# Fitting a minibinder to a clostridial hydrocarbon binding protein

The surface our binder covers is mostly helical, a patch of aromatic rings, methionines and small side chains with lysines and arginines at its edges. It belongs to the target, a V4R domain-containing hydrocarbon binding protein from Clostridia.

Target sequence: MSNTNSIKLQRNWKNMILISHGFFHCWRQTVEETIGQQEAKKLVQRFWELVGQGTAEAYLKKNRDPDSVEDVVQAFARASEVMGETVRVEKDGEAVLLVHDACPWIDSYRDYGSPGQCQLGCDRWFGAAVEGISPRLRVETTACQAAGDQTCARRFTFIS

Starting binder, 63 residues: NSAADYAIVAAYFFAAVAFPPSAEKVDETFDYLEEKFKDSDNEDLKDFIRDGRLIAKLHKENL

This is the structural model for those sequences.
Amino acid sequence: MSNTNSIKLQRNWKNMILISHGFFHCWRQTVEETIGQQEAKKLVQRFWELVGQGTAEAYLKKNRDPDSVEDVVQAFARASEVMGETVRVEKDGEAVLLVHDACPWIDSYRDYGSPGQCQLGCDRWFGAAVEGISPRLRVETTACQAAGDQTCARRFTFIS
Amino acid sequence: NSAADYAIVAAYFFAAVAFPPSAEKVDETFDYLEEKFKDSDNEDLKDFIRDGRLIAKLHKENL
Repeated sequence: MSNTNSIKLQRNWKNMILISHGFFHCWRQTVEETIGQQEAKKLVQRFWELVGQGTAEAYLKKNRDPDSVEDVVQAFARASEVMGETVRVEKDGEAVLLVHDACPWIDSYRDYGSPGQCQLGCDRWFGAAVEGISPRLRVETTACQAAGDQTCARRFTFIS
Repeated sequence: NSAADYAIVAAYFFAAVAFPPSAEKVDETFDYLEEKFKDSDNEDLKDFIRDGRLIAKLHKENL
């Protein structure tokens, strides 16, 4: 069965993600070269906080249920899959786990020579996103590929 | 004429995923890109813009 249009879409999807990561890393490296690594890390954290805040705004505009931990995490999982991330959602009692089995971000951080910084940005994104969705939501990173783990894992809970 | 054009589209794609709060705002970004490159004879670039719009809108719609 011919799937030439599917092959083109998959290629464009991969290239869109790869080139957009390249744009981010070239900007990040330029800032680092200009103001030094420690100050650049602060700007990168702020950048990802702003992105996470925007994600929360988009989530809330769709009449979602911010009082459902699972609804929030499933939304993150669906959006992650669109961006080429391989994820699964698991329940752990009242908590919900988001697990990344593969992620183009760790690959691009490695390609641009800063594999340890992936968790820095990602943790700020998740923190800002859950804070923007509900002050009762909490997220904790329990595994990270940048730290040498096989997966990235985040555990989401409501505080009472 | 080509690598830079793809980089421009990917940069706008990244911004469209990161910040606008809705799929409608994504369309505004990609309408701009279609106008910017309307005179290009690079059909692969036009397909890249079309597919970038689809992906960015799906991201917002899936939240």

The binder touches this surface with helix 1, the loop after it, helix 3 and its tail. Each trial mutates the parent, meaning the best design so far. All structures and binding changes here are computed, and none was measured in the lab.

## The loop and the aromatic contacts

In the first trial, methionine in place of Phe19 and isoleucine in place of Asn62 are predicted to leave the binder about as potent as the parent. Met19 gives up the ring's contacts with target Phe47, Leu50 and Val51. Ile62 keeps the backbone hydrogen bond to target Arg78 and adds target Val82. Loss and gain may cancel, and the parent stays.

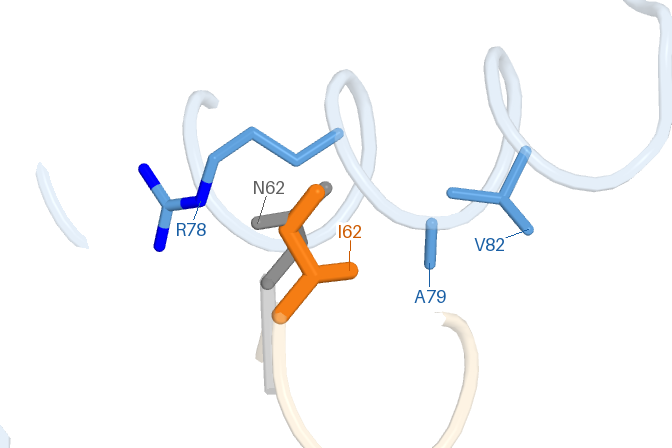
Isoleucine in place of Asn62 near target Arg78, Ala79 and Val82, with the old side chain gray, the new one orange and target residues blue. Dashes in these pictures mark polar contacts in a single prediction; the description keeps to bonds found in a majority of the models.

Assuming the binder acquires serine in place of Ala18 and tyrosine in place of His59, the modelled complex becomes more stable. Ser18 still meets target Val51, and Tyr59 inherits the histidine's contacts with target Ala79, Val82 and Met83. A larger, less polar ring plausibly suits that greasy patch, though either mutation could be responsible. Both are carried forward.

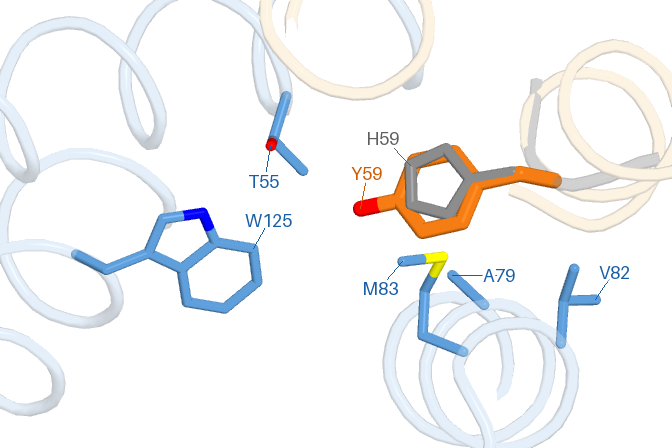
Tyrosine in place of His59, near target Ala79, Val82 and Met83.

With tyrosine in place of Phe13, methionine in place of Phe48 and tryptophan in place of Tyr59, we'd expect binding far weaker than the parent's. The variant has no reliable bound structure to inspect. All three original rings lean on target Met16 or Met83, so much of the hydrophobic interface is disturbed at once.

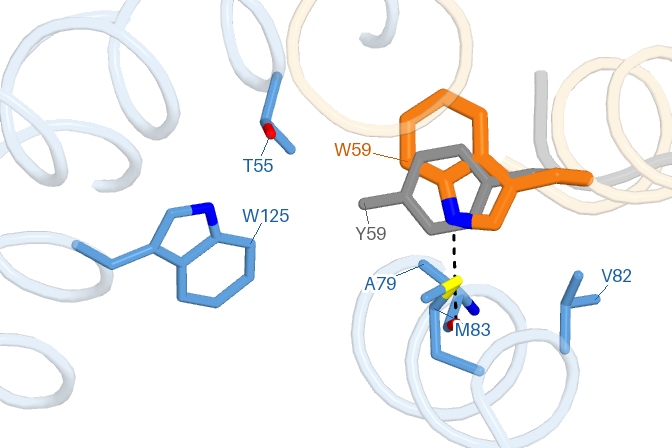
Tryptophan in place of Tyr59, near target Ala79, Val82 and Met83.

Glutamine in place of Pro20 helps predicted binding. Old and new residues alike only graze target Ala58, but the binder's Pro21 now reaches target Glu57 and its Asn62 reaches target Val82, while its Phe14 loses target Phe23. Removing a rigid proline may let the loop settle differently. Gln20 joins the parent.

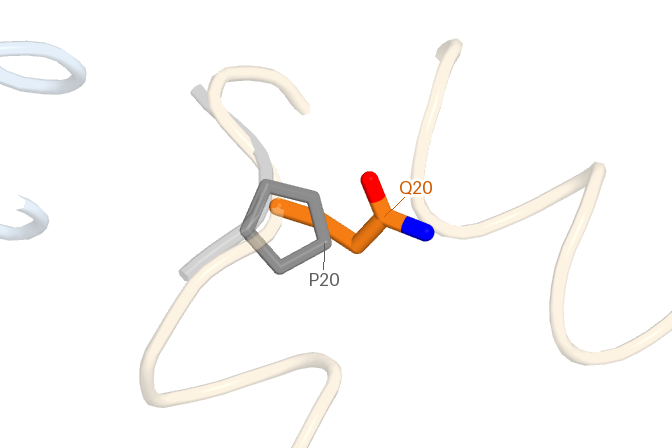
Glutamine in place of Pro20, with no target residue close enough to draw.

## Helix 3 and the tail

Think of lysine in place of Ala11, valine in place of Phe48 and alanine in place of Leu63 as a large downgrade to predicted binding. No dependable complex emerges. In the parent, Ala11 faces target Phe23, Phe48 covers target Asn12, Asn15 and Met16, and Leu63 nestles among target Thr55, Ala58, Tyr59 and Ala75. Putting charge against a ring while shrinking two hydrophobic side chains could hurt in several ways.

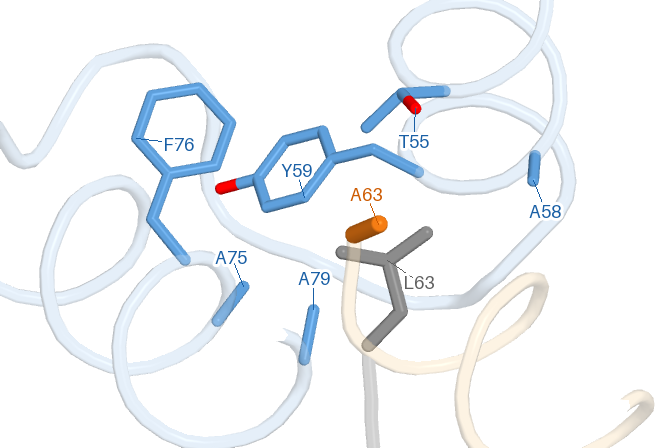
Alanine in place of Leu63, near target Thr55, Ala58, Tyr59 and Ala75.

Phenylalanine in place of Leu58 may leave the binder, by prediction, just as potent as the parent. Either side chain rests against target Val82, so the ring finds no new partner, and the binder's Asn62 slips off that valine. Leu58 stays.

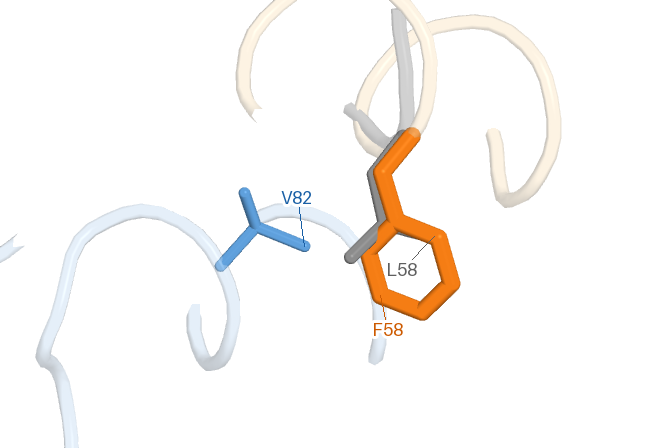
Phenylalanine in place of Leu58, beside target Val82.

If the binder takes phenylalanine in place of Tyr59, the computed complex is about as stable as before. The ring still covers target Ala79, Val82 and Met83, which suggests that the hydroxyl adds little. The parent keeps its tyrosine.

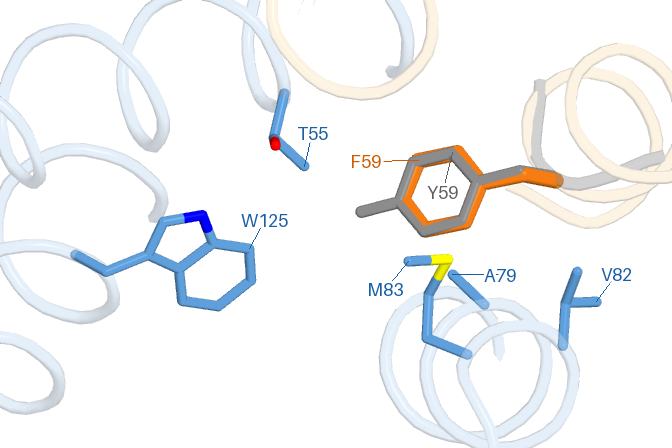
Phenylalanine in place of Tyr59, near target Ala79, Val82 and Met83.

For the variant with lysine in place of Ala7 and aspartate in place of Glu61, we'd expect weaker binding than the parent's. Lys7 brushes target Ile19 and Phe23, and Asp61 keeps the backbone hydrogen bond to target Lys62. Neither local change explains the drop. Elsewhere, despite some new contacts, the binder's Ala10 loses target Ser20 and its Phe14 loses target Phe47 and Trp48, so helix 1 may sit less snugly.

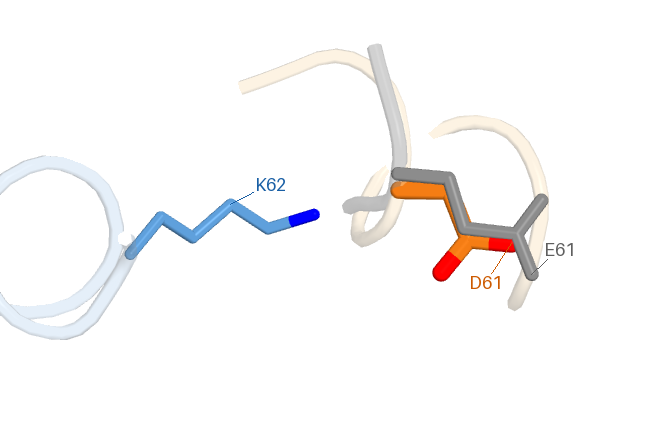
Aspartate in place of Glu61, beside target Lys62.

Glycine in place of Ala15, again with aspartate in place of Glu61, is neutral for predicted binding. Position 15 has no lasting contact with the target either way, and the backbone bond from position 61 survives, as it can without a particular side chain. Asp61 looks tolerable here, but neither mutation is kept.

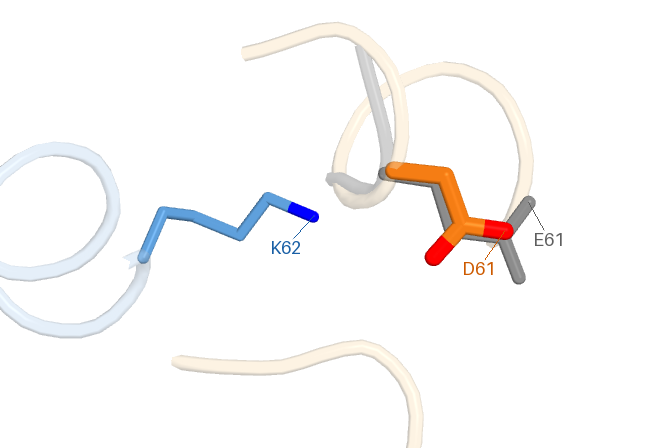
Aspartate in place of Glu61 in this second pairing, beside target Lys62.

Think of isoleucine in place of Tyr59 as a downgrade to modelled binding. It holds target Val82 and Met83 but misses Ala79. The binder's Val17 also loses target Met83, and its Ala10 loses target Ser20. Since phenylalanine was tolerated, the patch seems to need a ring's reach as well as its greasiness.

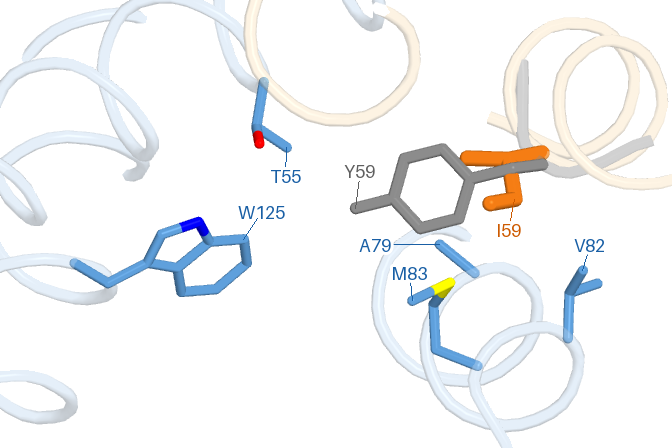
Isoleucine in place of Tyr59, near target Ala79, Val82 and Met83.

## Around the target's Asn12, Met16 and Ser20

Lysine in place of Ala10, glutamate in place of Phe48 and lysine in place of Tyr59 are predicted to render the binder far less potent. Its position on the target becomes uncertain. Ala10 had fitted against target Ile19 and Ser20, and both rings had covered uncharged surface. Burying charges at such sites probably costs hydration with little in return.

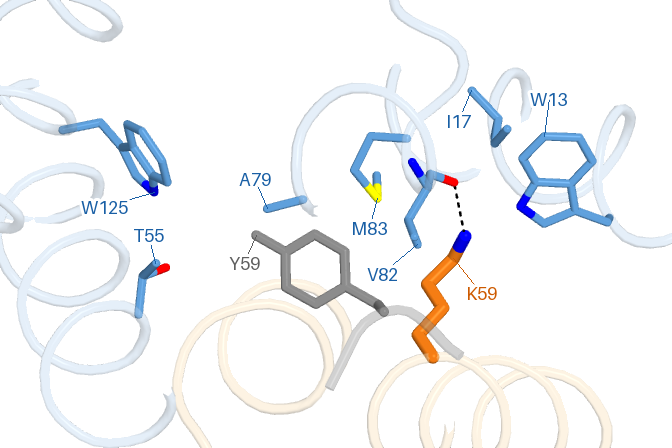
Lysine in place of Tyr59, near target Trp13, Ala79, Val82 and Met83.

Assuming phenylalanine in place of Val9, asparagine in place of Phe13 and tryptophan in place of Tyr59, the modelled complex is far less stable. The binder shifts, and positions 9 and 13, which both met target Met16, lose steady contact with the target. Trp59 leaves target Ala79, reaches target Met16 and Ile17, and hydrogen bonds to the backbone of target Val82. Those gains apparently cannot offset a loosened helix 1.

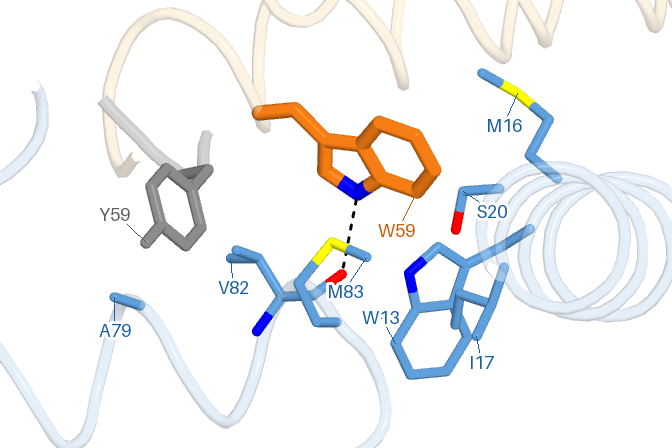
Tryptophan in place of Tyr59, near target Met16, Ile17, Val82 and Met83.

With serine in place of Asp51, we'd expect binding on par with the parent's. Serine preserves the hydrogen bond to target Asn12 but drops target Leu9, and the binder's Asp47 no longer packs against target Lys8. The hydrogen bond may matter more than the charge. Asp51 remains.

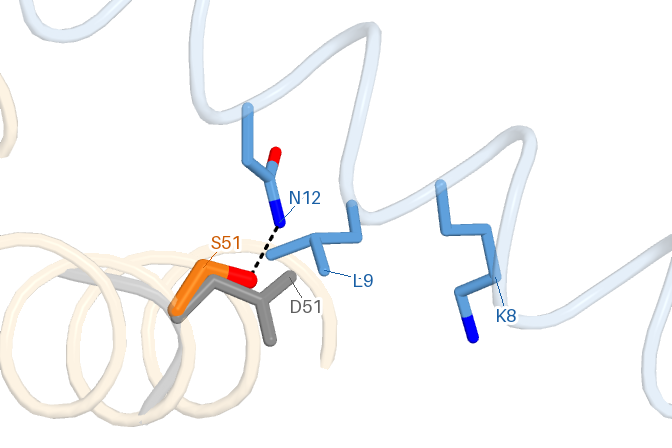
Serine in place of Asp51, near target Lys8, Leu9 and Asn12.

Tyrosines in place of Ala11 and Phe13, with methionine in place of Gln20, badly hurt predicted binding. Tyr11 still meets target Phe23 and Tyr13 still meets target Met16 and Met83, while Met20 finds no steady partner. The binder's Asp44 gains a salt bridge to target Lys8, but its Ala10, Phe14 and Phe48 lose target Ser20, Trp105 and Asn15, respectively. Bulk at 11 or a buried hydroxyl at 13 could be unseating the helix.

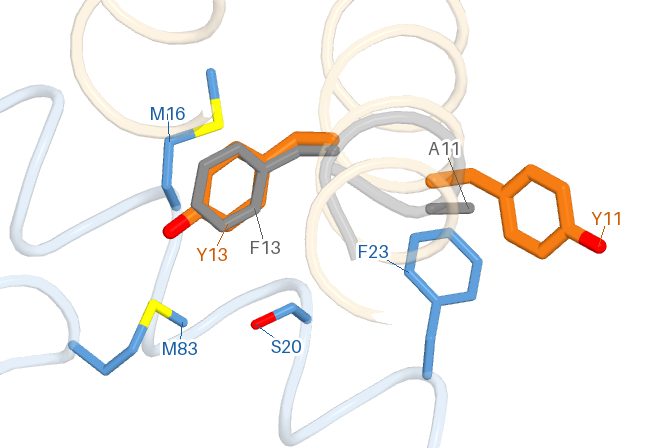
Tyrosines in place of Phe13 and Ala11, near target Met16, Ser20, Phe23 and Met83.

Think of leucine in place of both Phe48 and Glu61 as a steep downgrade to computed binding. Leu61 keeps the backbone bond to target Lys62, whereas Leu48 holds target Asn12 and Met16 but loses Asn15. The binder's Ala10 and Phe14 again lose target Ser20 and Trp105. The missing ring is the likelier cause, though it is not tested alone.

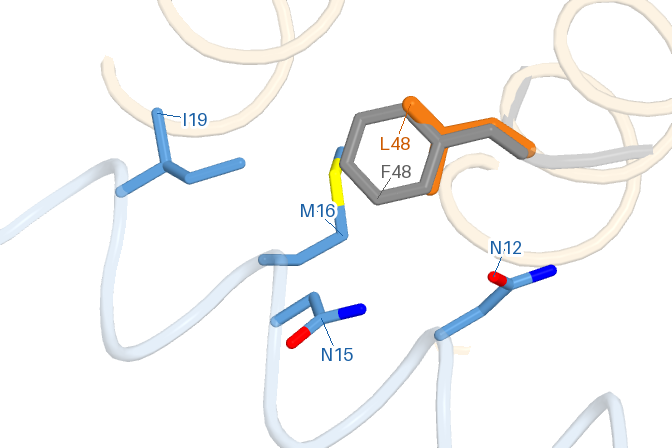
Leucine in place of Phe48, near target Asn12, Asn15 and Met16.

## Helix 1 and the target's Met83

Lysine in place of Phe13 and valine in place of Phe19 may render the binder far less potent, according to the prediction. No trustworthy bound arrangement is found. The mutations put a charge where a ring met target Met16 and Met83, and shrink the side chain that covered target Phe47, Leu50 and Val51. Position 19 lost those contacts in the first trial without net harm, so suspicion leans toward Lys13.

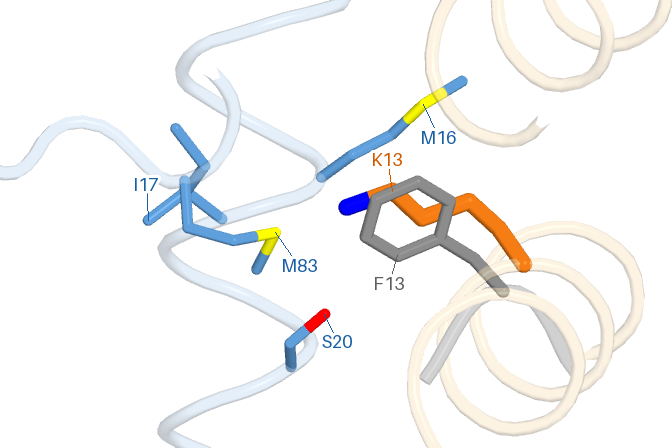
Lysine in place of Phe13, near target Met16, Ser20 and Met83.

Given lysine in place of Ala7, tryptophan in place of Phe13 and valine in place of Lys60, the modelled complex is more stable. Trp13 keeps target Met16 and Met83 and adds Ser20, Lys7 now lies against target Ile19, and Val60 retains the backbone bond to target Lys62. The binder's Leu58 gains the target's own Trp13, while its Phe19 loses target Leu50 and Val51. The broad indole may fill its site better, but no mutation can be credited alone, and Lys7 also appeared in a weaker variant. All three are carried forward.

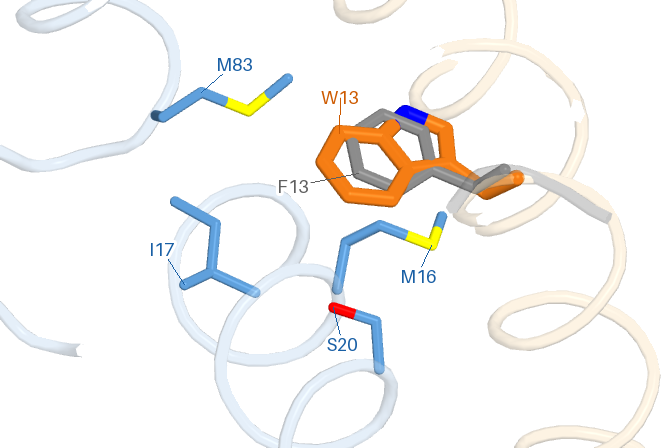
Tryptophan in place of Phe13, near target Met16, Ile17, Ser20 and Met83.

For the variant with threonine in place of Val17, isoleucine in place of Phe48 and aspartate in place of Asn62, we'd expect much weaker binding than the parent's. The more polar Thr17 only skims target Met83, and Ile48 keeps target Asn12 while losing Asn15 and Met16. Asp62 preserves the contacts with target Arg78, so lost hydrophobic cover is the more plausible explanation.

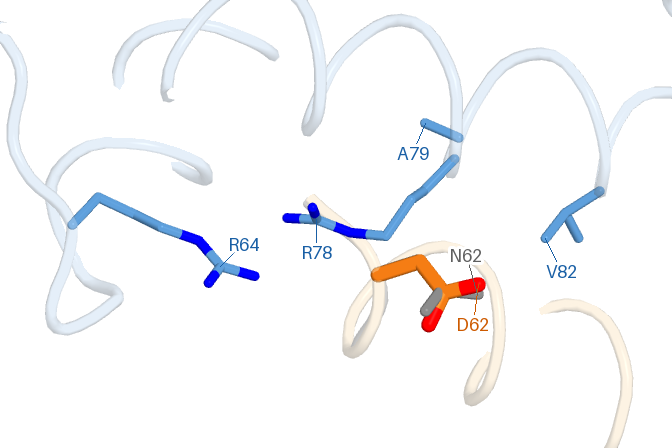
Aspartate in place of Asn62, near target Arg64, Arg78 and Val82.

## The whole interface

The best design carries Lys7, Trp13, Ser18, Gln20, Tyr59 and Val60. Its interface is confidently modelled, and it is predicted to bind far better than the starting binder.

Final sequence: NSAADYKIVAAYWFAAVSFQPSAEKVDETFDYLEEKFKDSDNEDLKDFIRDGRLIAKLYVENL

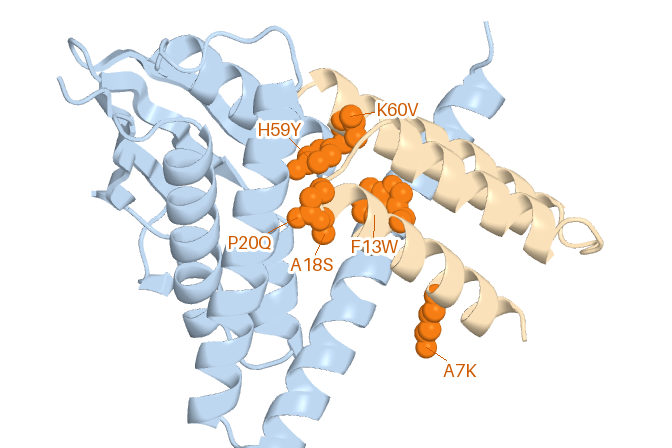
The final complex, with the target pale blue, the binder pale orange and side chains that differ from the start as orange spheres.

The predictions favor aromatic rings over this target's hydrophobic center. Binder position 13 does well with tryptophan or phenylalanine against target Met16 and Met83, and position 59 with tyrosine or phenylalanine over target Ala79, Val82 and Met83. The binder's Phe14, never mutated, sits among target Phe23, Phe24, Phe47, Trp48 and Trp105. Its Phe48 also looks worth keeping, since every variant replacing it fares far worse, though always alongside other mutations.

Between the rings, the predictions favor small side chains at binder positions 10 and 11. The contact between Ala10 and target Ser20 disappears repeatedly in weaker variants. The edges appear more forgiving, accepting glutamine at 20, a small hydrogen-bonding residue at 51 and varied side chains at 60 to 62, where the hydrogen bonds come from the backbone. The changes to avoid, on these predictions, are charged or small polar residues in the hydrophobic center and aliphatic substitutes for the rings at 48 and 59.